# Substitutions in a minibinder for 7,8-dihydroneopterin aldolase

The target is 7,8-dihydroneopterin aldolase from the Terrabacteria group.

Target sequence: MDKIIVEDLEIYAYHGVANEEKALGQMFVLSIEIGADLENAARSDNLNDTINYSAVCKTAVAVLQSESYDLIETAAYKVIEGIFKRFKNAQTVKVLLKKPWAPMGQHLKYAAVELERKRGDRNDW

Starting binder sequence: MKKVKLDKNMSKEEMKKILEKAAEEAIEEYGPNPEGFDSSMEVDAPPDIPLFQALLELAEEKFVLQLAGSYEGKLRVLIRRR

Predicted complex (target, then binder):
């Protein structure tokens, strides 16, 4: 299946359980893969026949900055939900959401969740 | 970019003083940019509550801070004067 890819989009947001995370925020890193049939766009050279990756980025930013969630699982799920609602020709959405800091007392490169959903996994998308 | 190393045995107040000095020096090195974040520091510290509390107090008092990603256990903090 053909894919639109956004890799390592940086979004400053306030997701986290700790009060310091909610107040300070951090630079989350988001990668998105959208499965769709791109044959018509490839043949037509028409922006209306594809999934506009600039609009994908704007949707993801809006979702992650409109509310603060305790869990990055929830944040990632909301990104998937927003993409399915905005882009009706999206058939699958996979997101990888990386969180570079948490006040855990242990060093790590990042914590992350990777979610993938197909259109029709829920009634409203 | 100013580099800072903090010890797990430091109090929040000790961390805050060191971070404040580093932030001031980072701003002086790059000069003012009223519309963006041209100054930064790299913080090598235990990622624990005292660090974030020190950063939060500085953000409330003197600076606008953004906690950009990390690499090899170091936090990059973007800075401009409040």
């Amino acid at each position: 299946m053909d894919k639109i890819i956004v890799e390592d989009l940086e979004i400053y947001a306030y997701h986290g359980v700790a009060n310091e995370e909610k107040a300070l925020g951090q630079m989350f890193v988001l990668s998105i893969e959208i499965g769709a049939d791109l044959e018509n766009a490839a043949r037509s050279d028409n922006l209306n026949d594809t999934i506009n990756y600039s609009a994908v980025c704007k949707t993801a930013v809006a979702v992650l900055q409109s509310e603060s969630y305790d869990l990055i699982e929830t944040a990632a799920y909301k990104v998937i939900e927003g993409i399915f609602k905005r882009f009706k020709n999206a058939q699958t959405v996979k997101v990888l959401l990386k969180k570079p800091w948490a006040p855990m007392g242990q060093h790590l490169k990042y914590a992350a969740v990777e979610l993938e959903r197909k259109r029709g996994d829920r009634n409203d998308w | 970019m100013k580099k800072v190393k903090l010890d797990k045995n430091m109090s929040k107040e000790e961390m805050k003083k060191i971070l404040e000095k580093a932030a001031e020096e980072a701003i002086e090195e790059y000069g003012p940019n009223p519309e963006g974040f041209d100054s930064s520091m790299e913080v090598d510290a235990p990622p624990d509550i005292p660090l974030f509390q020190a950063l939060l107090e500085l953000a409330e008092e003197k600076f606008v801070l953004q906690l950009a990603g990390s690499y090899e256990g170091k936090l990059r903090v973007l800075i401009r004067r409040r």

All structures and binding outcomes described here are computed predictions, not measurements.

## Step 1: Gln53 to Lys, Tyr71 to Arg, Leu75 to Lys

Which binds more tightly, this variant or its parent, the starting binder?

Prediction: The parent, by a wide margin. The binder's Gln53 hydrogen-bonds to target Glu20, its Leu75 rests against target Trp101, and its Tyr71 makes no lasting contact. The variant cannot be placed reliably on the target. Although lysine could in principle pair with glutamate, no such benefit is evident, and the three effects cannot be separated.

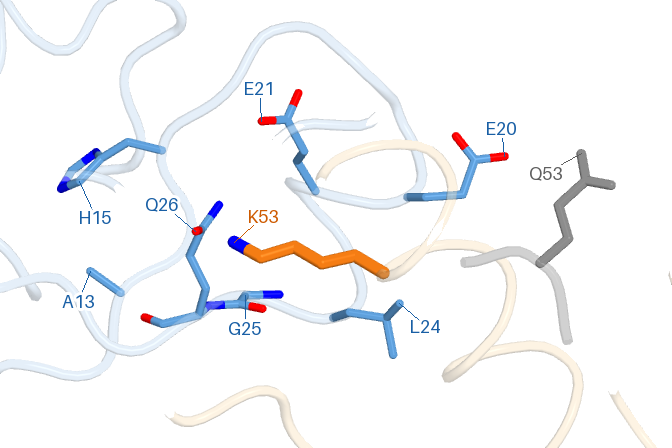
Gln53 to Lys overlaid on the parent's pose, with the old side chain gray, the new one orange, and target residues including Glu20, Glu21 and Leu24 blue. Each close-up shows one of several predicted models, with close polar atoms joined by dashes; only those that persist from model to model count as bonds in the text.

## Step 2: Tyr71 to Arg

Would a variant with only Tyr71 to Arg bind better or worse than the parent?

Prediction: Far better, and this variant becomes the parent. The tyrosine, in a binder loop, has no stable partner, and the arginine only grazes target Lys109. Meanwhile, binder Leu67 loses its contact with target Gln26, and binder Gly73 loses a backbone hydrogen bond to target His107. These contacts do not explain the gain.

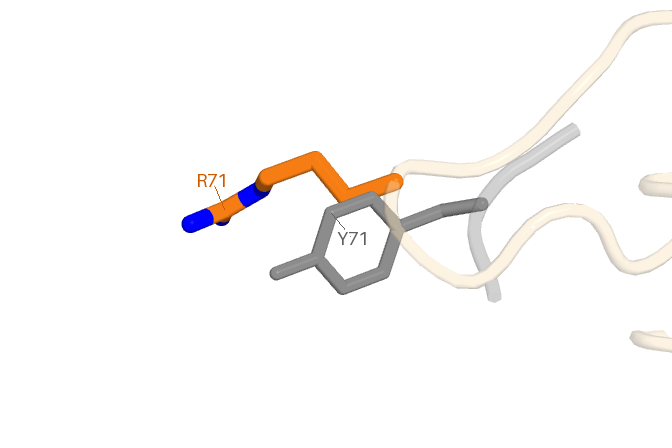
Tyr71 to Arg, with no target residue near enough to be drawn.

## Step 3: Leu67 to His, Ala68 to Gly, Arg71 to Ile

Would passing over these substitutions mean missing a better binder?

Prediction: No, binding declines sharply. The parent's Leu67, on the third strand, makes backbone hydrogen bonds to target Tyr12 and Met27 and nestles against target Leu24 and Trp101. The variant docks differently, with His67 against target Glu20, Trp101, Ala102 and Pro103, while positions 68 and 71 lose their faint contacts. A polar histidine and a flexible glycine may unsettle the strand, though the helpful Arg71 is also gone.

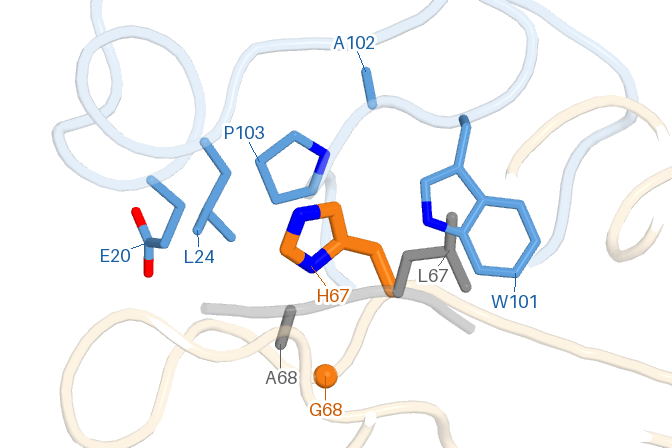
Leu67 to His and Ala68 to Gly near target Glu20, Trp101 and Pro103, with the parent overlaid on the new pose.

## Step 4: Pro47 to Ile, Gln53 to Asn, Leu56 to Tyr

What do these substitutions do to binding?

Prediction: They weaken it greatly, leaving no dependable pose. In the parent, loop residue Pro47 forms backbone hydrogen bonds with target Met104 and Gly105. On the binder's second helix, Gln53 bonds to target Glu20 and Leu56 covers target Ala23 and Leu24. A looser loop, a shorter amide or an oversized ring could each be responsible.

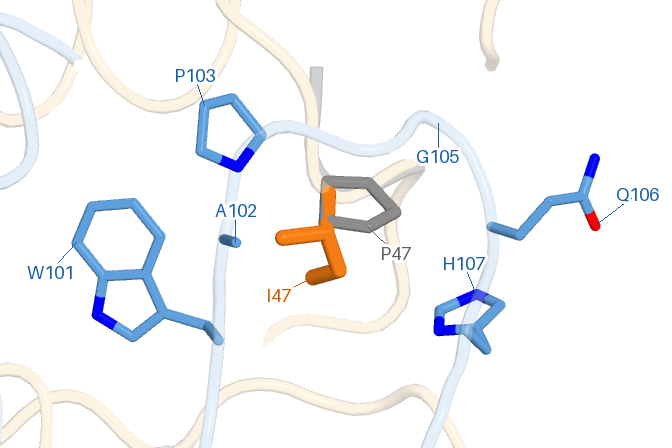
Pro47 to Ile overlaid on the parent's pose, near target Trp101, Gly105 and Gln106.

## Step 5: Asp48 to Ser, Phe52 to Leu, Leu67 to Ala

Between this variant and the parent, which holds the target more tightly?

Prediction: The parent does. Binder Asp48 hydrogen-bonds to the backbone of target Gly105, whereas serine merely brushes target Trp101 and Pro103. Leucine at 52 gives up target Leu24. Alanine at 67 keeps the backbone bonds but trades target Trp101 for Gln26, and binder Pro47 loses its bond to target Met104. The smaller side chains probably fill the interface less well.

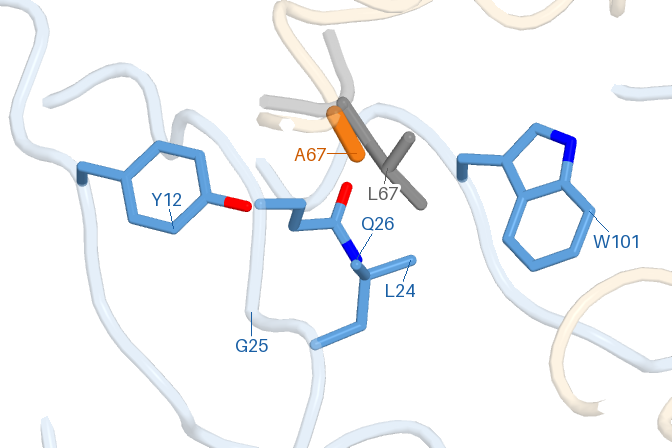
Leu67 to Ala beside target Tyr12, Leu24, Gln26 and Trp101.

## Step 6: Leu75 to Lys

Would the Leu75 to Lys variant bind the target better or worse than the parent?

Prediction: Much worse. Leu75, on the binder's fourth strand, lies against target Trp101, and with lysine there no convincing complex forms. In this parent, at least, a charged side chain seems a poor replacement for a compact hydrophobic one beside the indole ring.

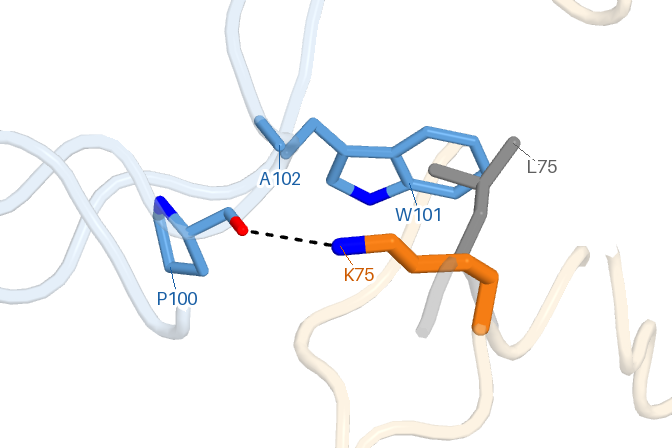
Leu75 to Lys beside target Pro100, Trp101 and Ala102.

## Step 7: Asp44 to Leu, Leu55 to Lys, Leu75 to Tyr

If this variant is dropped, is a better binder lost?

Prediction: No, it binds far more weakly and has no reliable placement. The parent's Asp44, on the second strand, only skims target His107, but Leu55 and Leu75 make hydrophobic contacts with target Leu24 and Trp101, respectively. Adding charge to one contact and bulk to the other may spoil both, although neither substitution is isolated.

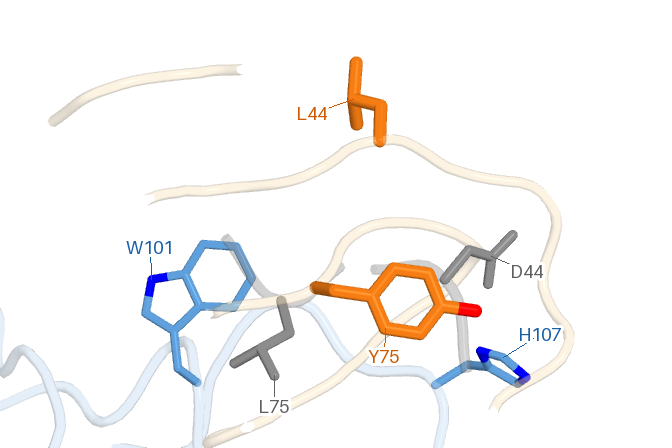
Leu75 to Tyr and Asp44 to Leu with target Trp101 and His107.

## Step 8: Phe52 to Tyr

How does Phe52 to Tyr affect binding?

Prediction: It weakens binding severely. From the binder's second helix, Phe52 reaches target Glu20 and Leu24 on a helix and target Trp101 and Pro103 on a loop. Tyrosine adds only a hydroxyl, yet the variant finds no clear pose. The site may lack either room or a hydrogen-bond partner for that group.

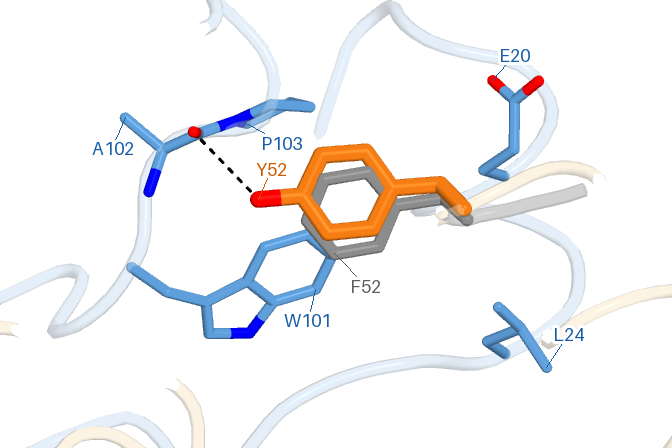
Phe52 to Tyr among target Glu20, Leu24, Trp101 and Pro103.

## Step 9: Pro47 to Leu, Asp48 to Gly, Gln53 to Arg

Which is the tighter binder, the parent or this variant?

Prediction: The parent, by far. Its Pro47 and Asp48 hydrogen-bond to the target backbone along Met104 and Gly105, and its Gln53 bonds to target Glu20. The variant's position on the target is uncertain. Removing proline and adding glycine plausibly makes the loop too mobile, and any attraction between arginine and the target glutamate fails to compensate.

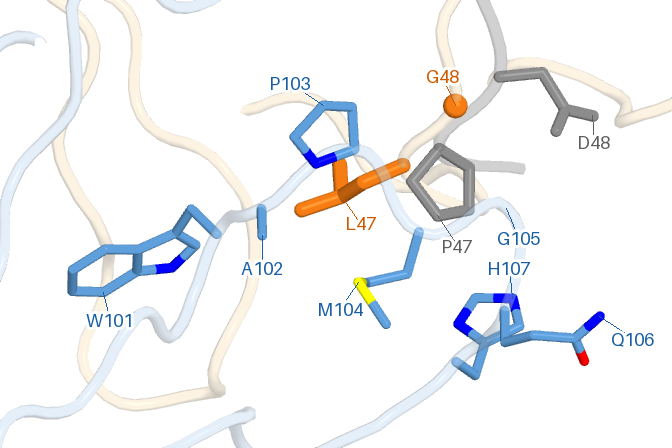
Pro47 to Leu and Asp48 to Gly along the target loop from Trp101 to His107.

## Step 10: Asp44 to Ser, Pro47 to Ala, Leu65 to Phe

Would this combination bind better or worse than the parent?

Prediction: Far worse, with no trustworthy pose. Binder Asp44 and Leu65 have only glancing contacts with target His107 and Tyr12, respectively, whereas Pro47 bonds to the target backbone and lies against target Gly105 and Gln106. Losing the rigid proline is a reasonable suspect, but the other substitutions may contribute.

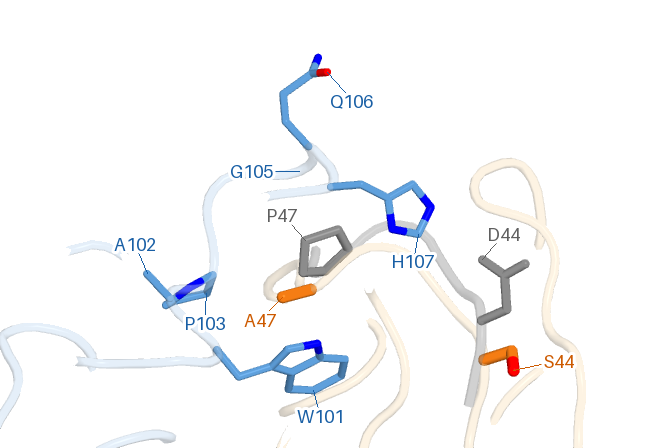
Pro47 to Ala and Asp44 to Ser near target Trp101, Gly105 and His107.

## Step 11: Pro46 to Lys, Ala68 to Phe, Gly69 to Ser

Would leaving out this variant mean overlooking an improvement?

Prediction: No, binding falls steeply and the complex is poorly defined. In the parent, Pro46 lightly touches target Gly105 and His107, Ala68 brushes target Met27 and Pro100, and Gly69 grazes that same proline. Light contact need not mean spare room: larger residues at 68 and 69 could disturb the backbone pairing of binder Leu67 next door.

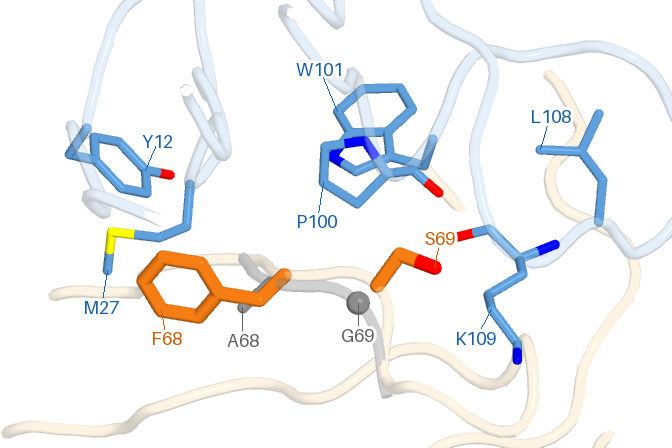
Ala68 to Phe and Gly69 to Ser overlaid on the parent's pose, near target Met27, Pro100 and Trp101.

## Step 12: Pro46 to Ile, Gln66 to Val, Leu75 to Lys

What happens to binding with these substitutions?

Prediction: It strengthens, and this variant becomes the parent. Where Pro46 made little contact, Ile46 settles against target Gly105, Gln106 and His107. Val66, a residue well suited to strands, keeps glutamine's contact with target Tyr12. Lys75 retains target Trp101 and adds Pro100, perhaps through its hydrocarbon stem. Elsewhere, binder Asp48, Phe52 and Leu56 gain packing against target Gly105, Glu21 and Glu20, respectively, while binder Pro47 loses target Gln106.

Fuller packing may explain the gain, but no single substitution can be credited. Leu75 to Lys alone is very harmful in step 6, so its effect apparently depends on the accompanying changes.

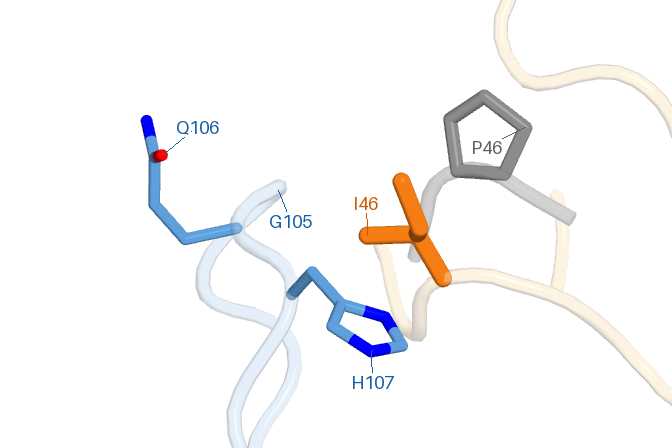
Pro46 to Ile beside target Gly105, Gln106 and His107.

## Step 13: Leu67 to Ala

Which binds more tightly, the Leu67 to Ala variant or the parent?

Prediction: The parent, by a large margin. Alanine preserves the backbone pairing with target Met27 and a contact with target Trp101, but loses target Leu24 and Gln26 and the hydrogen bond to target Tyr12. Binder Asp48 also stops resting on target Gly105. Backbone pairing alone seems insufficient, and leucine's bulk probably helps seat the strand.

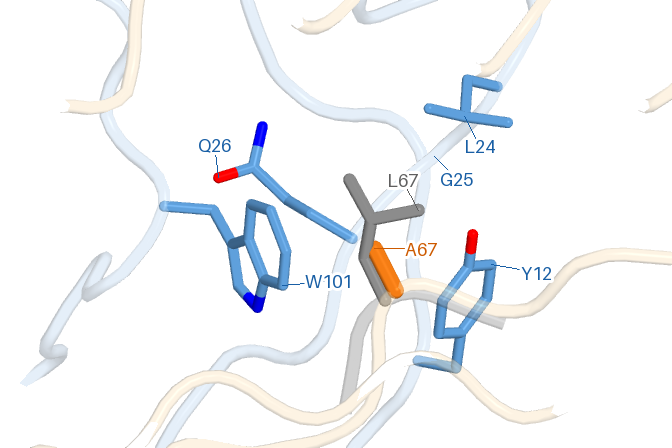
Leu67 to Ala with target Tyr12, Leu24, Gln26 and Trp101.

## Step 14: Leu56 to Arg

Does the Leu56 to Arg variant bind better or worse than the parent?

Prediction: Much worse. Binder Leu56 spans Glu20, Ala23 and Leu24 on the target helix, while arginine keeps only Ala23 and forms no salt bridge with the glutamate. This patch appears to reward nonpolar coverage more than an opposite charge.

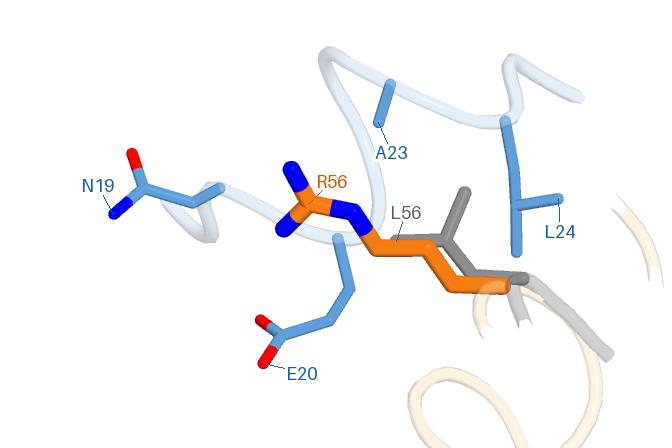
Leu56 to Arg beside target Glu20, Ala23 and Leu24.

## Step 15: Ile46 to Glu, Phe52 to Gln, Gln53 to Asn

Would setting this variant aside cost a better binder?

Prediction: No, it binds far less well and cannot be docked with confidence. The substitutions replace Ile46, which lines target Gly105 to His107, remove the Phe52 ring between the target's helix and loop, and shorten the amide that reaches target Glu20. Lost hydrophobic packing is a likely cause, though each substitution's share is unknown.

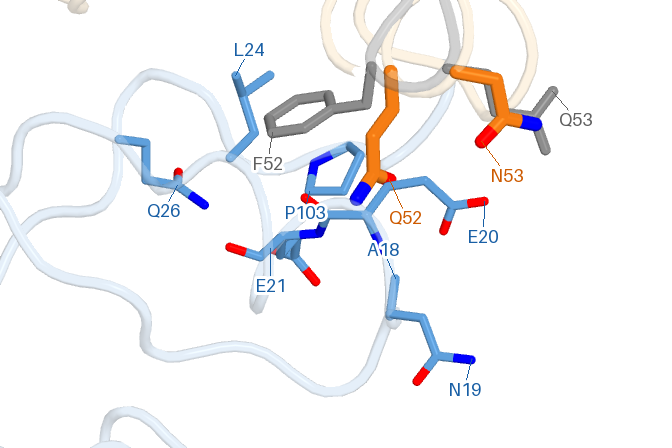
Phe52 to Gln and Gln53 to Asn overlaid on the parent's pose, near target Glu20, Glu21, Leu24 and Pro103.

## Step 16: Phe52 to Lys

What does Phe52 to Lys do to binding?

Prediction: It weakens binding drastically, and no credible pose remains. The parent's ring contacts target Glu20, Glu21, Leu24, Trp101 and Pro103. Despite the nearby glutamates, a flexible, charged lysine presumably cannot replace that broad nonpolar surface. The parent is kept.

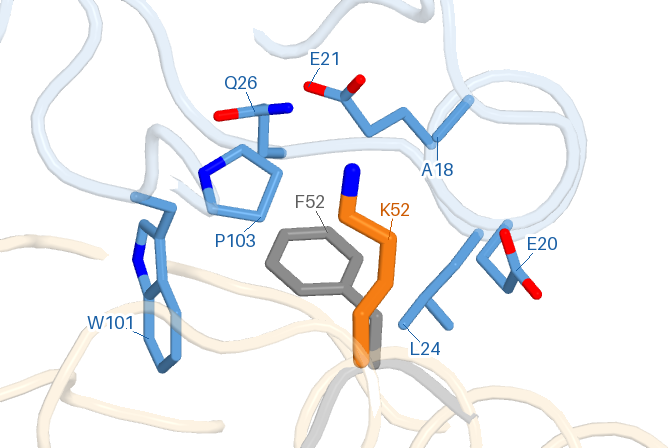
Phe52 to Lys overlaid on the parent's pose, among target Glu20, Glu21, Leu24, Trp101 and Pro103.

## The resulting design

The best design is the variant from step 12, which is predicted to bind far better than the start and has a confidently modelled interface. It carries Tyr71 to Arg from step 2, together with Pro46 to Ile, Gln66 to Val and Leu75 to Lys.

Final binder sequence: MKKVKLDKNMSKEEMKKILEKAAEEAIEEYGPNPEGFDSSMEVDAIPDIPLFQALLELAEEKFVLVLAGSREGKKRVLIRRR

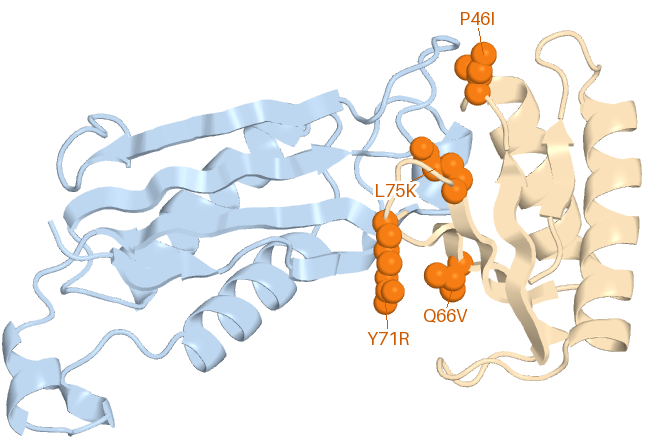
The final complex, with the target pale blue, the binder pale orange, and side chains that differ from the start as orange spheres.

## What does this target want from a binder?

The predictions favor hydrophobic packing around target Leu24 and Trp101, supported by backbone hydrogen bonds. Single substitutions give the clearest evidence. Binder position 52 prefers phenylalanine, bridging the target's helix and loop, over tyrosine or lysine. Position 56 prefers leucine over arginine, and position 67 prefers leucine over alanine where the strand pairs with target Met27. Arginine is strongly favored over tyrosine at binder position 71, for reasons the contacts leave open.

Combined substitutions more tentatively support keeping binder Pro47 and Asp48 along the target loop, Gln53 for its bond to target Glu20, and Leu55 against target Leu24. Binder Ile46, Val66 and Lys75 are favored as a set, although that lysine fares badly alone.

The predictions argue against shrinking the central hydrophobic side chains, making them polar, or swapping them for positive charges simply because target glutamates lie nearby.